A binder for this DinB-like domain-containing protein from an unclassified Paenibacillus has to solve a mixed chemical problem. The site combines small alanines and branched hydrocarbon side chains with positively charged arginines and an exposed stretch of backbone. A partner must cover the greasy parts while giving the polar groups something to pair with. Our candidate is a nanobody of 118 residues.

Target sequence: MMQSLTEETGDRKYSPGKWSIKEVLGHVADTERIMAYRMLCIARGDRTPLPGYDENEYMAGASFAASGLSDILKDYSAVRCSTLTLLRGIMEEAWLRTGTANNGLISARALAAIIAGHERHHIHIIQERYLSIV

Starting nanobody: QVQLQESGGGLVQAGGSLRLSCAASAAISDFQYVGWYRQAPGKERAAAAAADFLGDTLAADSVKGRFTISRDNAKNTVYLQMNSLKPEDTAVYYCAASHSPFGSGMYWGQGTQVTVSS

A model of the two together, with the target as the first chain:
Amino acid sequence: MMQSLTEETGDRKYSPGKWSIKEVLGHVADTERIMAYRMLCIARGDRTPLPGYDENEYMAGASFAASGLSDILKDYSAVRCSTLTLLRGIMEEAWLRTGTANNGLISARALAAIIAGHERHHIHIIQERYLSIV
Amino acid sequence: QVQLQESGGGLVQAGGSLRLSCAASAAISDFQYVGWYRQAPGKERAAAAAADFLGDTLAADSVKGRFTISRDNAKNTVYLQMNSLKPEDTAVYYCAASHSPFGSGMYWGQGTQVTVSS
Repeated sequence: MMQSLTEETGDRKYSPGKWSIKEVLGHVADTERIMAYRMLCIARGDRTPLPGYDENEYMAGASFAASGLSDILKDYSAVRCSTLTLLRGIMEEAWLRTGTANNGLISARALAAIIAGHERHHIHIIQERYLSIV
Repeated sequence: QVQLQESGGGLVQAGGSLRLSCAASAAISDFQYVGWYRQAPGKERAAAAAADFLGDTLAADSVKGRFTISRDNAKNTVYLQMNSLKPEDTAVYYCAASHSPFGSGMYWGQGTQVTVSS
């Protein structure tokens, strides 16, 4: 899917006040790290309640606009690789384990599904609104 | 605006059962996460049971095997069946729902009191 994005395209916003493509990709990587951490803890049987986070505060702290697109994409790929190797090590029964994150009950397998769905959602938005790709 | 309304609370003897209902003003099939939360005196509100977007039902350790969440999409109602009640289960119980699988943007009911006497 990801067309060869350029540094200029990476700064594109489809509307004032919206995140640039670079910021969306950084947000997806940040979210995957957090969800993978939750998935790790819960799959390992750690019952400690896990905190929520504010994606806008994370965006404000990240300075993705000042980063190069190539560096953001490297990080995105490294995060995915780490997630995939974690998934391979989770035993069948561990997927059903439940914990608390952001004051809600959630299973390890739900977190894996959320990671995939969240990426799919944002890739669809980039294609449709930022790049006008059919 | 989604509104959630709980009913079915009350006073019950330890060891007894109670069934809470939560009526929604919008189709509950549109929610990715529904749950029951409770707040005991002097404690933070905490999740007791949930039904997630994968169709799994989840329960906190303190109520596992005793509380069962269910839903009836045709009636736009979420239920909490509470069995083998203990005095420690005394709390205000809240229905909650979210369009997000992460539980962000949660809609909350006003709460219903459950009191379990010894």

Residues are numbered sequentially along each chain, without an antibody numbering scheme. All structures and binding outcomes here are computed, and none has been measured.

At the start, the nanobody's CDR2 loop lies against a target helix and the strand preceding it, while CDR3 reaches the target's I114 and its neighbors. The framework contributes too: Y37 hydrogen-bonds to the backbone of target N103, A47 rests on target L105, and D61 forms a salt bridge with target R47. Each mutant is built on the working design, the best so far, and its mutations are kept only if it improves on that design.

The first mutant is D56P/F102M. In CDR2, D56 forms a salt bridge with target R109, and in CDR3, F102 packs against target M35, I114 and H118. The predicted effect on binding is strongly detrimental, and no reliable bound arrangement emerges. Proline removes the charge and constrains the backbone, while methionine trades a rigid ring for a flexible chain. Either could be responsible.

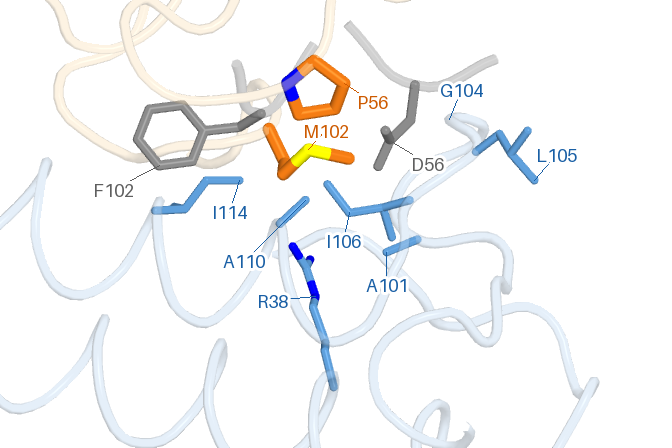
D56P and F102M near target R38, L105, I106 and I114, with old side chains in gray, new ones in orange and target residues in blue. Throughout, dashed lines are the polar contacts of just the one model drawn; a bond that most other predictions lack is treated as absent in the text.

Next comes Y33S/P101L. Y33, in CDR1, hydrogen-bonds to the backbone of target L105, and P101, in CDR3, touches target I114. This mutant is expected to bind far more loosely than the working design, and its placement is uncertain. Serine keeps a hydroxyl but probably cannot reach as far as tyrosine, and leucine gives up the proline ring that may shape CDR3.

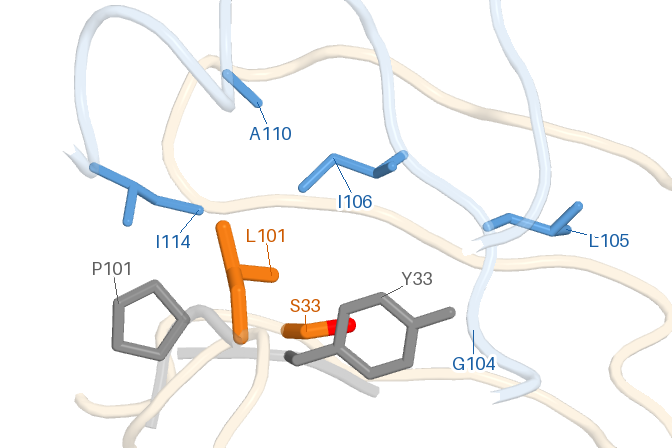
Y33S and P101L with target G104, L105, I106 and I114.

A50V/L58F enlarges two CDR2 side chains. A50 sits against target L105, while L58 nestles among target T98, L105 and I106. When the pair enters the working design, predicted binding is greatly weakened, with no dependable model of the complex. Both replacements are hydrophobic, so the trouble may be shape: a greasy side chain still has to fit the available space.

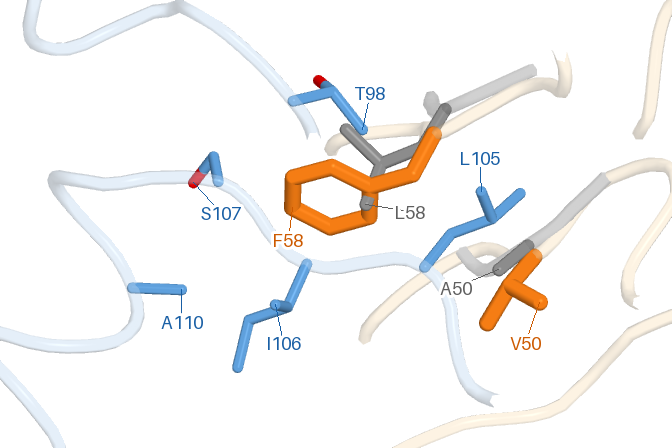
A50V and L58F, laid onto the earlier design's pose, with target T98, L105 and I106.

D52L/L58K changes that same leucine along with CDR2's D52, which only grazes target S107 and A110. The computed effect is highly unfavorable, and the nanobody finds no convincing position. Lysine would bring a charge into a largely nonpolar contact, and losing the aspartate might disturb the loop itself.

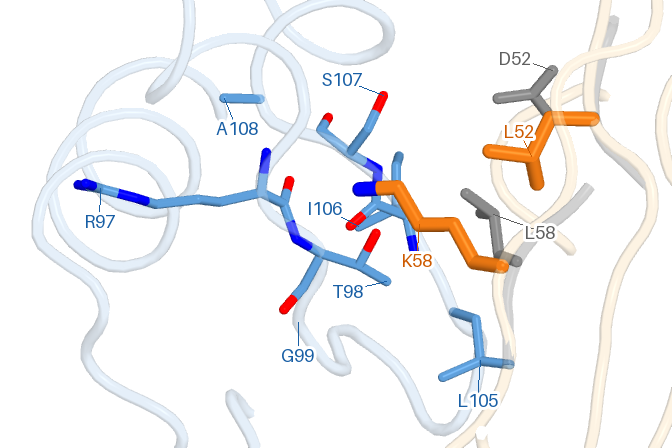
D52L and L58K, laid onto the earlier design's pose, with target T98, L105, I106 and S107.

D52Y/L54Q pairs another replacement of the lightly engaged D52 with one at CDR2's L54, which lies on target R109 and A110. The prediction is a looser binder than the working design. Y52 hydrogen-bonds to the backbone of target L105 and packs on I106, A110 and I114, while Q54 merely brushes target A113 and R120. However, the nanobody shifts: Y33 and Y37 lose their hydrogen bonds to the target backbone, and CDR2's F53 leaves target A113. The new contacts apparently fail to repay those losses.

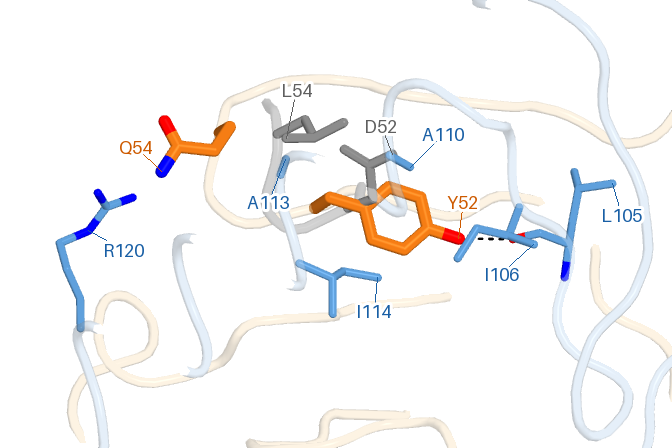
D52Y and L54Q, with the old binder laid onto the new pose, near target L105, I106, A110, A113 and R120.

In A59T/P101L, CDR2's A59 has only a glancing contact with target L105, and P101 again gives up its place on target I114. With these mutations, modelled binding is much weaker and the docking is unresolved. P101L has now appeared in two poor mutants, which casts suspicion on it, although it has a companion each time.

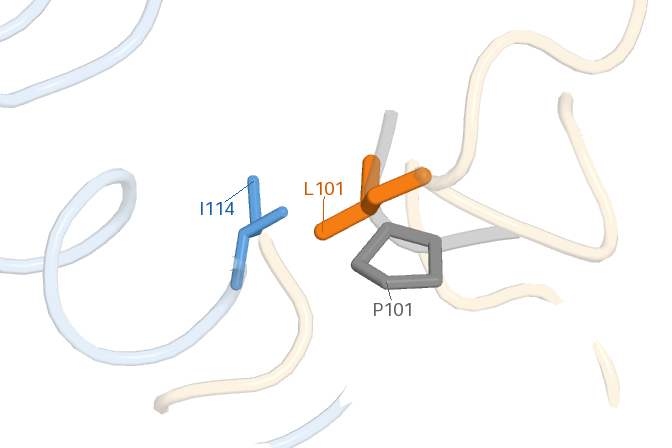
P101L beside target I114.

D56Q/L58Q puts glutamine in place of both the partner of target R109 and the leucine on the target's strand. The effect on predicted binding is severely detrimental, leaving no trustworthy complex to inspect. Glutamine can hydrogen-bond, but it offers neither aspartate's charge nor leucine's nonpolar tip, so both contacts plausibly suffer.

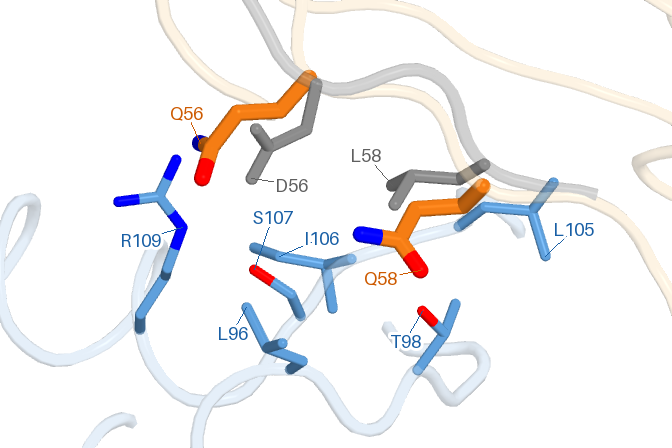
D56Q and L58Q, laid onto the earlier design's pose, with target T98, L105, I106 and R109.

Y33M/L54I alters the tyrosine bonded to the backbone of target L105 and the leucine covering target R109 and A110. The mutant is computed to be a far looser binder, with no well-defined position. Methionine lacks the hydroxyl, and isoleucine branches closer to the backbone than leucine, which may matter in a tight turn. The starting sequence remains the working design.

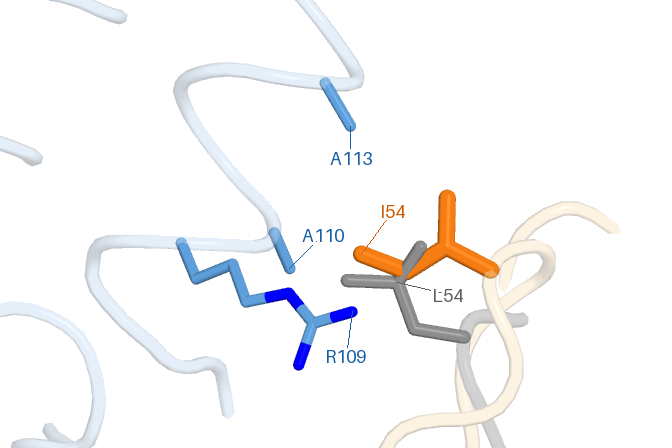
L54I with target R109, A110 and A113.

I28V/F102D combines CDR1's I28, which has no persistent target contact, with the phenylalanine on target M35, I114 and H118. When they are introduced, predicted binding is improved, and this becomes the working design. V28 also stays off the target, and D102 only skims target M35, N102 and I114. The contacts do not explain the gain, but they suggest that an aromatic ring here is dispensable.

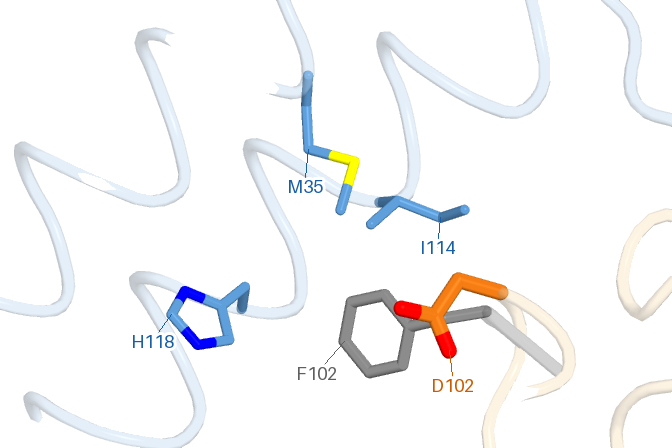
F102D with target M35, I114 and H118.

F53E/D56V changes the ring lying across target A110, A113 and I114, together with the aspartate paired with target R109. The modelled effect is very unfavorable, and no credible pose results. The mutations roughly invert the local chemistry, presumably offering a charge to the hydrophobic patch and a hydrocarbon to the arginine.

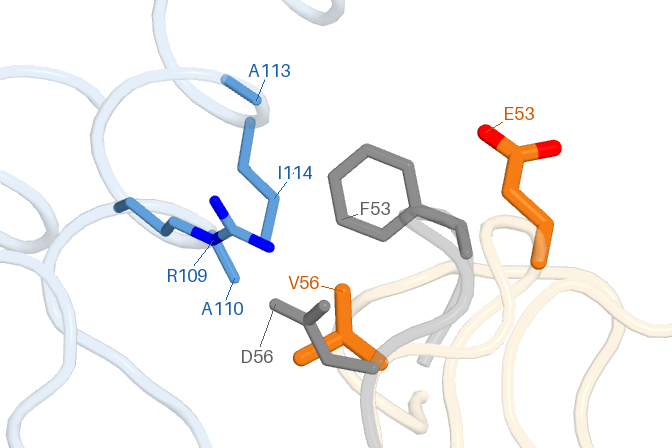
F53E and D56V, laid onto the earlier design's pose, with target R109, A110, A113 and I114.

A50L/D52Y adds bulk at the alanine against target L105 and the aspartate at the edge of target S107 and A110. Expected binding is far looser than for the working design, and the complex cannot be placed with confidence. Crowding is a reasonable guess, since both larger residues tried at position 50 appear in poor mutants, as does tyrosine 52 with either companion.

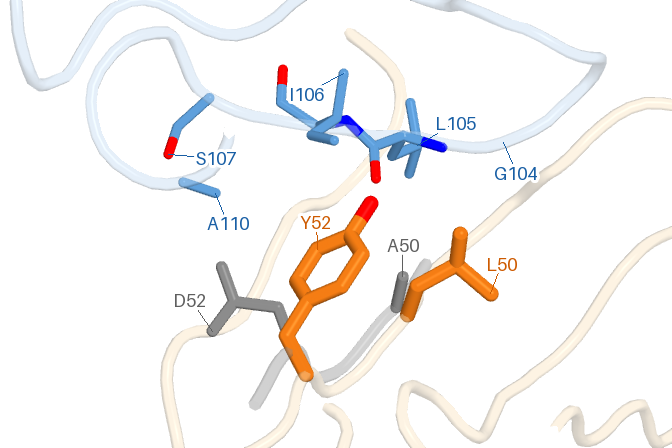
A50L and D52Y, laid onto the earlier design's pose, with target L105, I106, S107 and A110.

G105D/M106L changes two nanobody CDR3 residues, neither in steady contact with the target. Adding them strengthens predicted binding, so both are carried forward alongside I28V/F102D. The new side chains make no lasting contact either. An effect on loop shape or overall charge is conceivable, but the interface supplies no explanation.

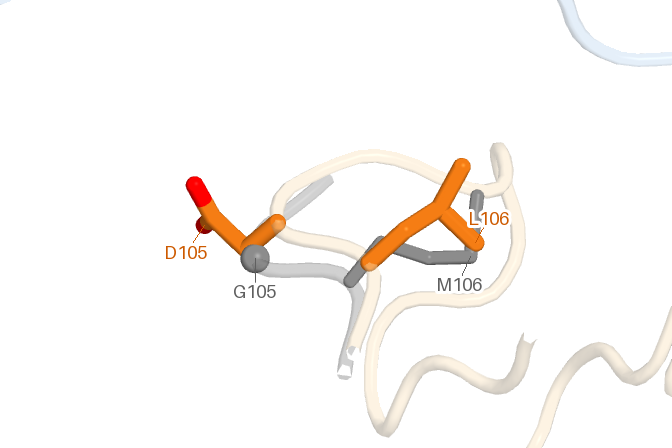
G105D and M106L, with no target residue close enough to be drawn.

Y33G/H99L removes the side chain of the tyrosine bonded to target L105 and replaces a CDR3 histidine that stays clear of the target. The computed effect on binding is detrimental. Neither G33 nor L99 holds a target contact, and the nanobody's P101 loses its packing on target I114. Tyrosine may therefore both anchor the strand and support CDR3, though H99L could also have moved the loop.

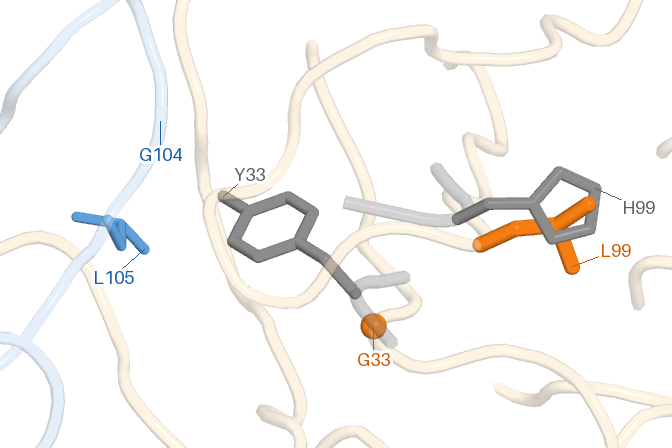
Y33G and H99L with target G104 and L105.

V28I/D105G restores two of the nanobody's starting residues, at positions where valine and aspartate do not engage the target. This mutant is predicted to bind more loosely than the working design, which keeps V28 and D105. The restored residues make no steady contacts, so at least one of these positions seems to act indirectly.

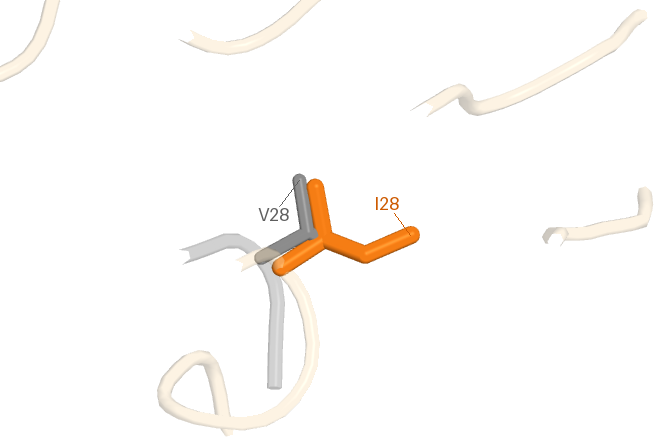
V28I, with no target residue close enough to be drawn.

F53G/L54W reworks the CDR2 pair that covers the target helix from R109 to I114. Once it is introduced, modelled binding is drastically weakened and no clear pose survives. Glycine would leave the hydrophobic patch bare, and a large tryptophan next door probably cannot stand in for the missing ring.

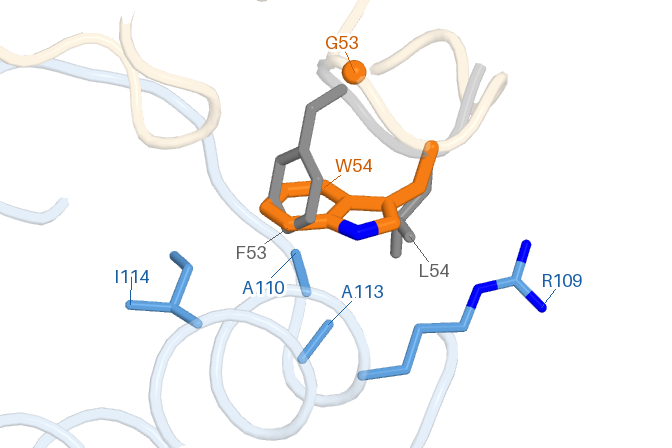
F53G and L54W, laid onto no other side chains than those they replace, with target R109, A110, A113 and I114.

D102F/S104G returns to CDR3. In the current working design, D102 lightly touches target M35, R38, I106 and I114, and S104 grazes target N102. The predicted effect is unfavorable. Yet F102 packs on target M35 and I114 again, G104 still grazes target N102, and the nanobody's Y33 gains packing on the target's G104. More contact need not mean a better design. Aspartate may suit the nearby target R38, although no salt bridge is seen, or the new glycine may loosen the loop.

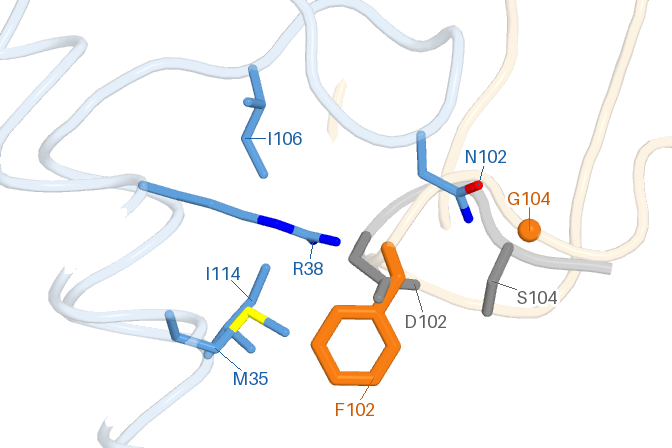
D102F and S104G with target M35, R38, N102, I106 and I114.

L54W/L58F makes aromatic residues of the leucines on the target's helix, at R109 and A110, and its strand, at T98, L105 and I106. The calculation points to a much looser binder, without a settled position. Each mutation has already appeared in another poor mutant, consistent with these sites preferring leucine's size and shape.

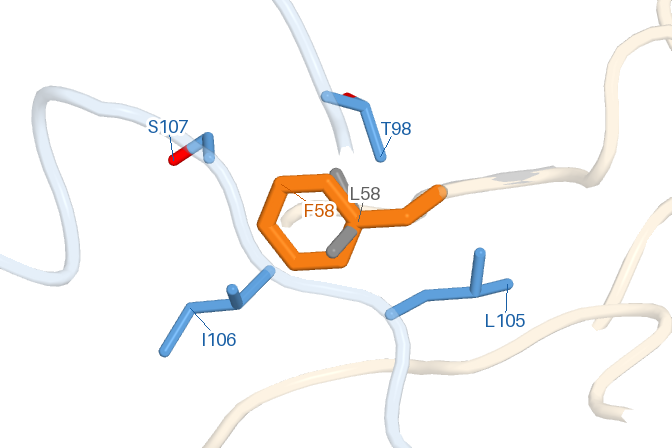
L58F, laid onto the earlier design's pose, with target T98, L105, I106 and S107.

D30N/D105G removes negative charges from the nanobody's CDR1 and CDR3, at positions without steady target contacts. Introduced into the working design, it leaves predicted binding essentially unchanged and is not adopted. N30 and G105 remain off the target. Comparison with V28I/D105G hints that valine 28 matters more than aspartate 105, unless D30N masks a loss.

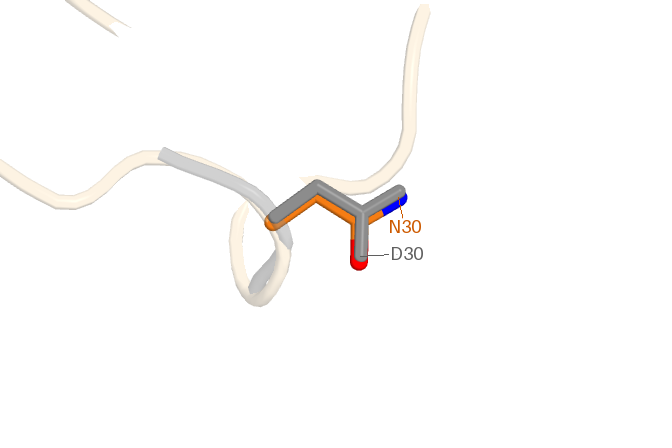
D30N, with no target residue close enough to be drawn.

The best design overall is I28V/F102D/G105D/M106L. It is predicted to bind far better than the starting nanobody, with moderate confidence in the modelled interface.

Final nanobody: QVQLQESGGGLVQAGGSLRLSCAASAAVSDFQYVGWYRQAPGKERAAAAAADFLGDTLAADSVKGRFTISRDNAKNTVYLQMNSLKPEDTAVYYCAASHSPDGSDLYWGQGTQVTVSS

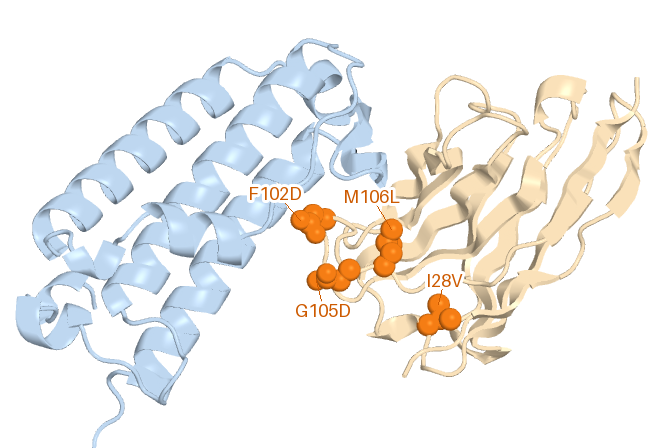
The whole final complex, with the target pale blue, the nanobody pale orange and side chains that differ from the start as orange spheres.

For this target, the predictions favor preserving a closely fitted core. Along the target's strand and adjoining loop, that means tyrosines at nanobody positions 33 and 37 to bond with the backbone of L105 and N103, small alanines at 47 and 50 against L105, and leucine at 58 over T98, L105 and I106. On the helix, it means phenylalanine at 53 across A110, A113 and I114, leucine at 54 on R109 and A110, and proline at 101 on I114. Aspartates at 56 and 61 pair with target R109 and R47. These preferences are inferences, since mutations came in pairs and positions 37, 47 and 61 were never varied.

The predictions discourage extra bulk at nanobody positions 50, 52, 54 and 58, polar residues on the hydrophobic contacts of CDR2, and loss of the Y33 hydrogen bond or the D56 charge. They favor making changes around that core, where valine at 28, aspartates at 102 and 105 and leucine at 106 accompany better computed binding while barely meeting the target, if at all.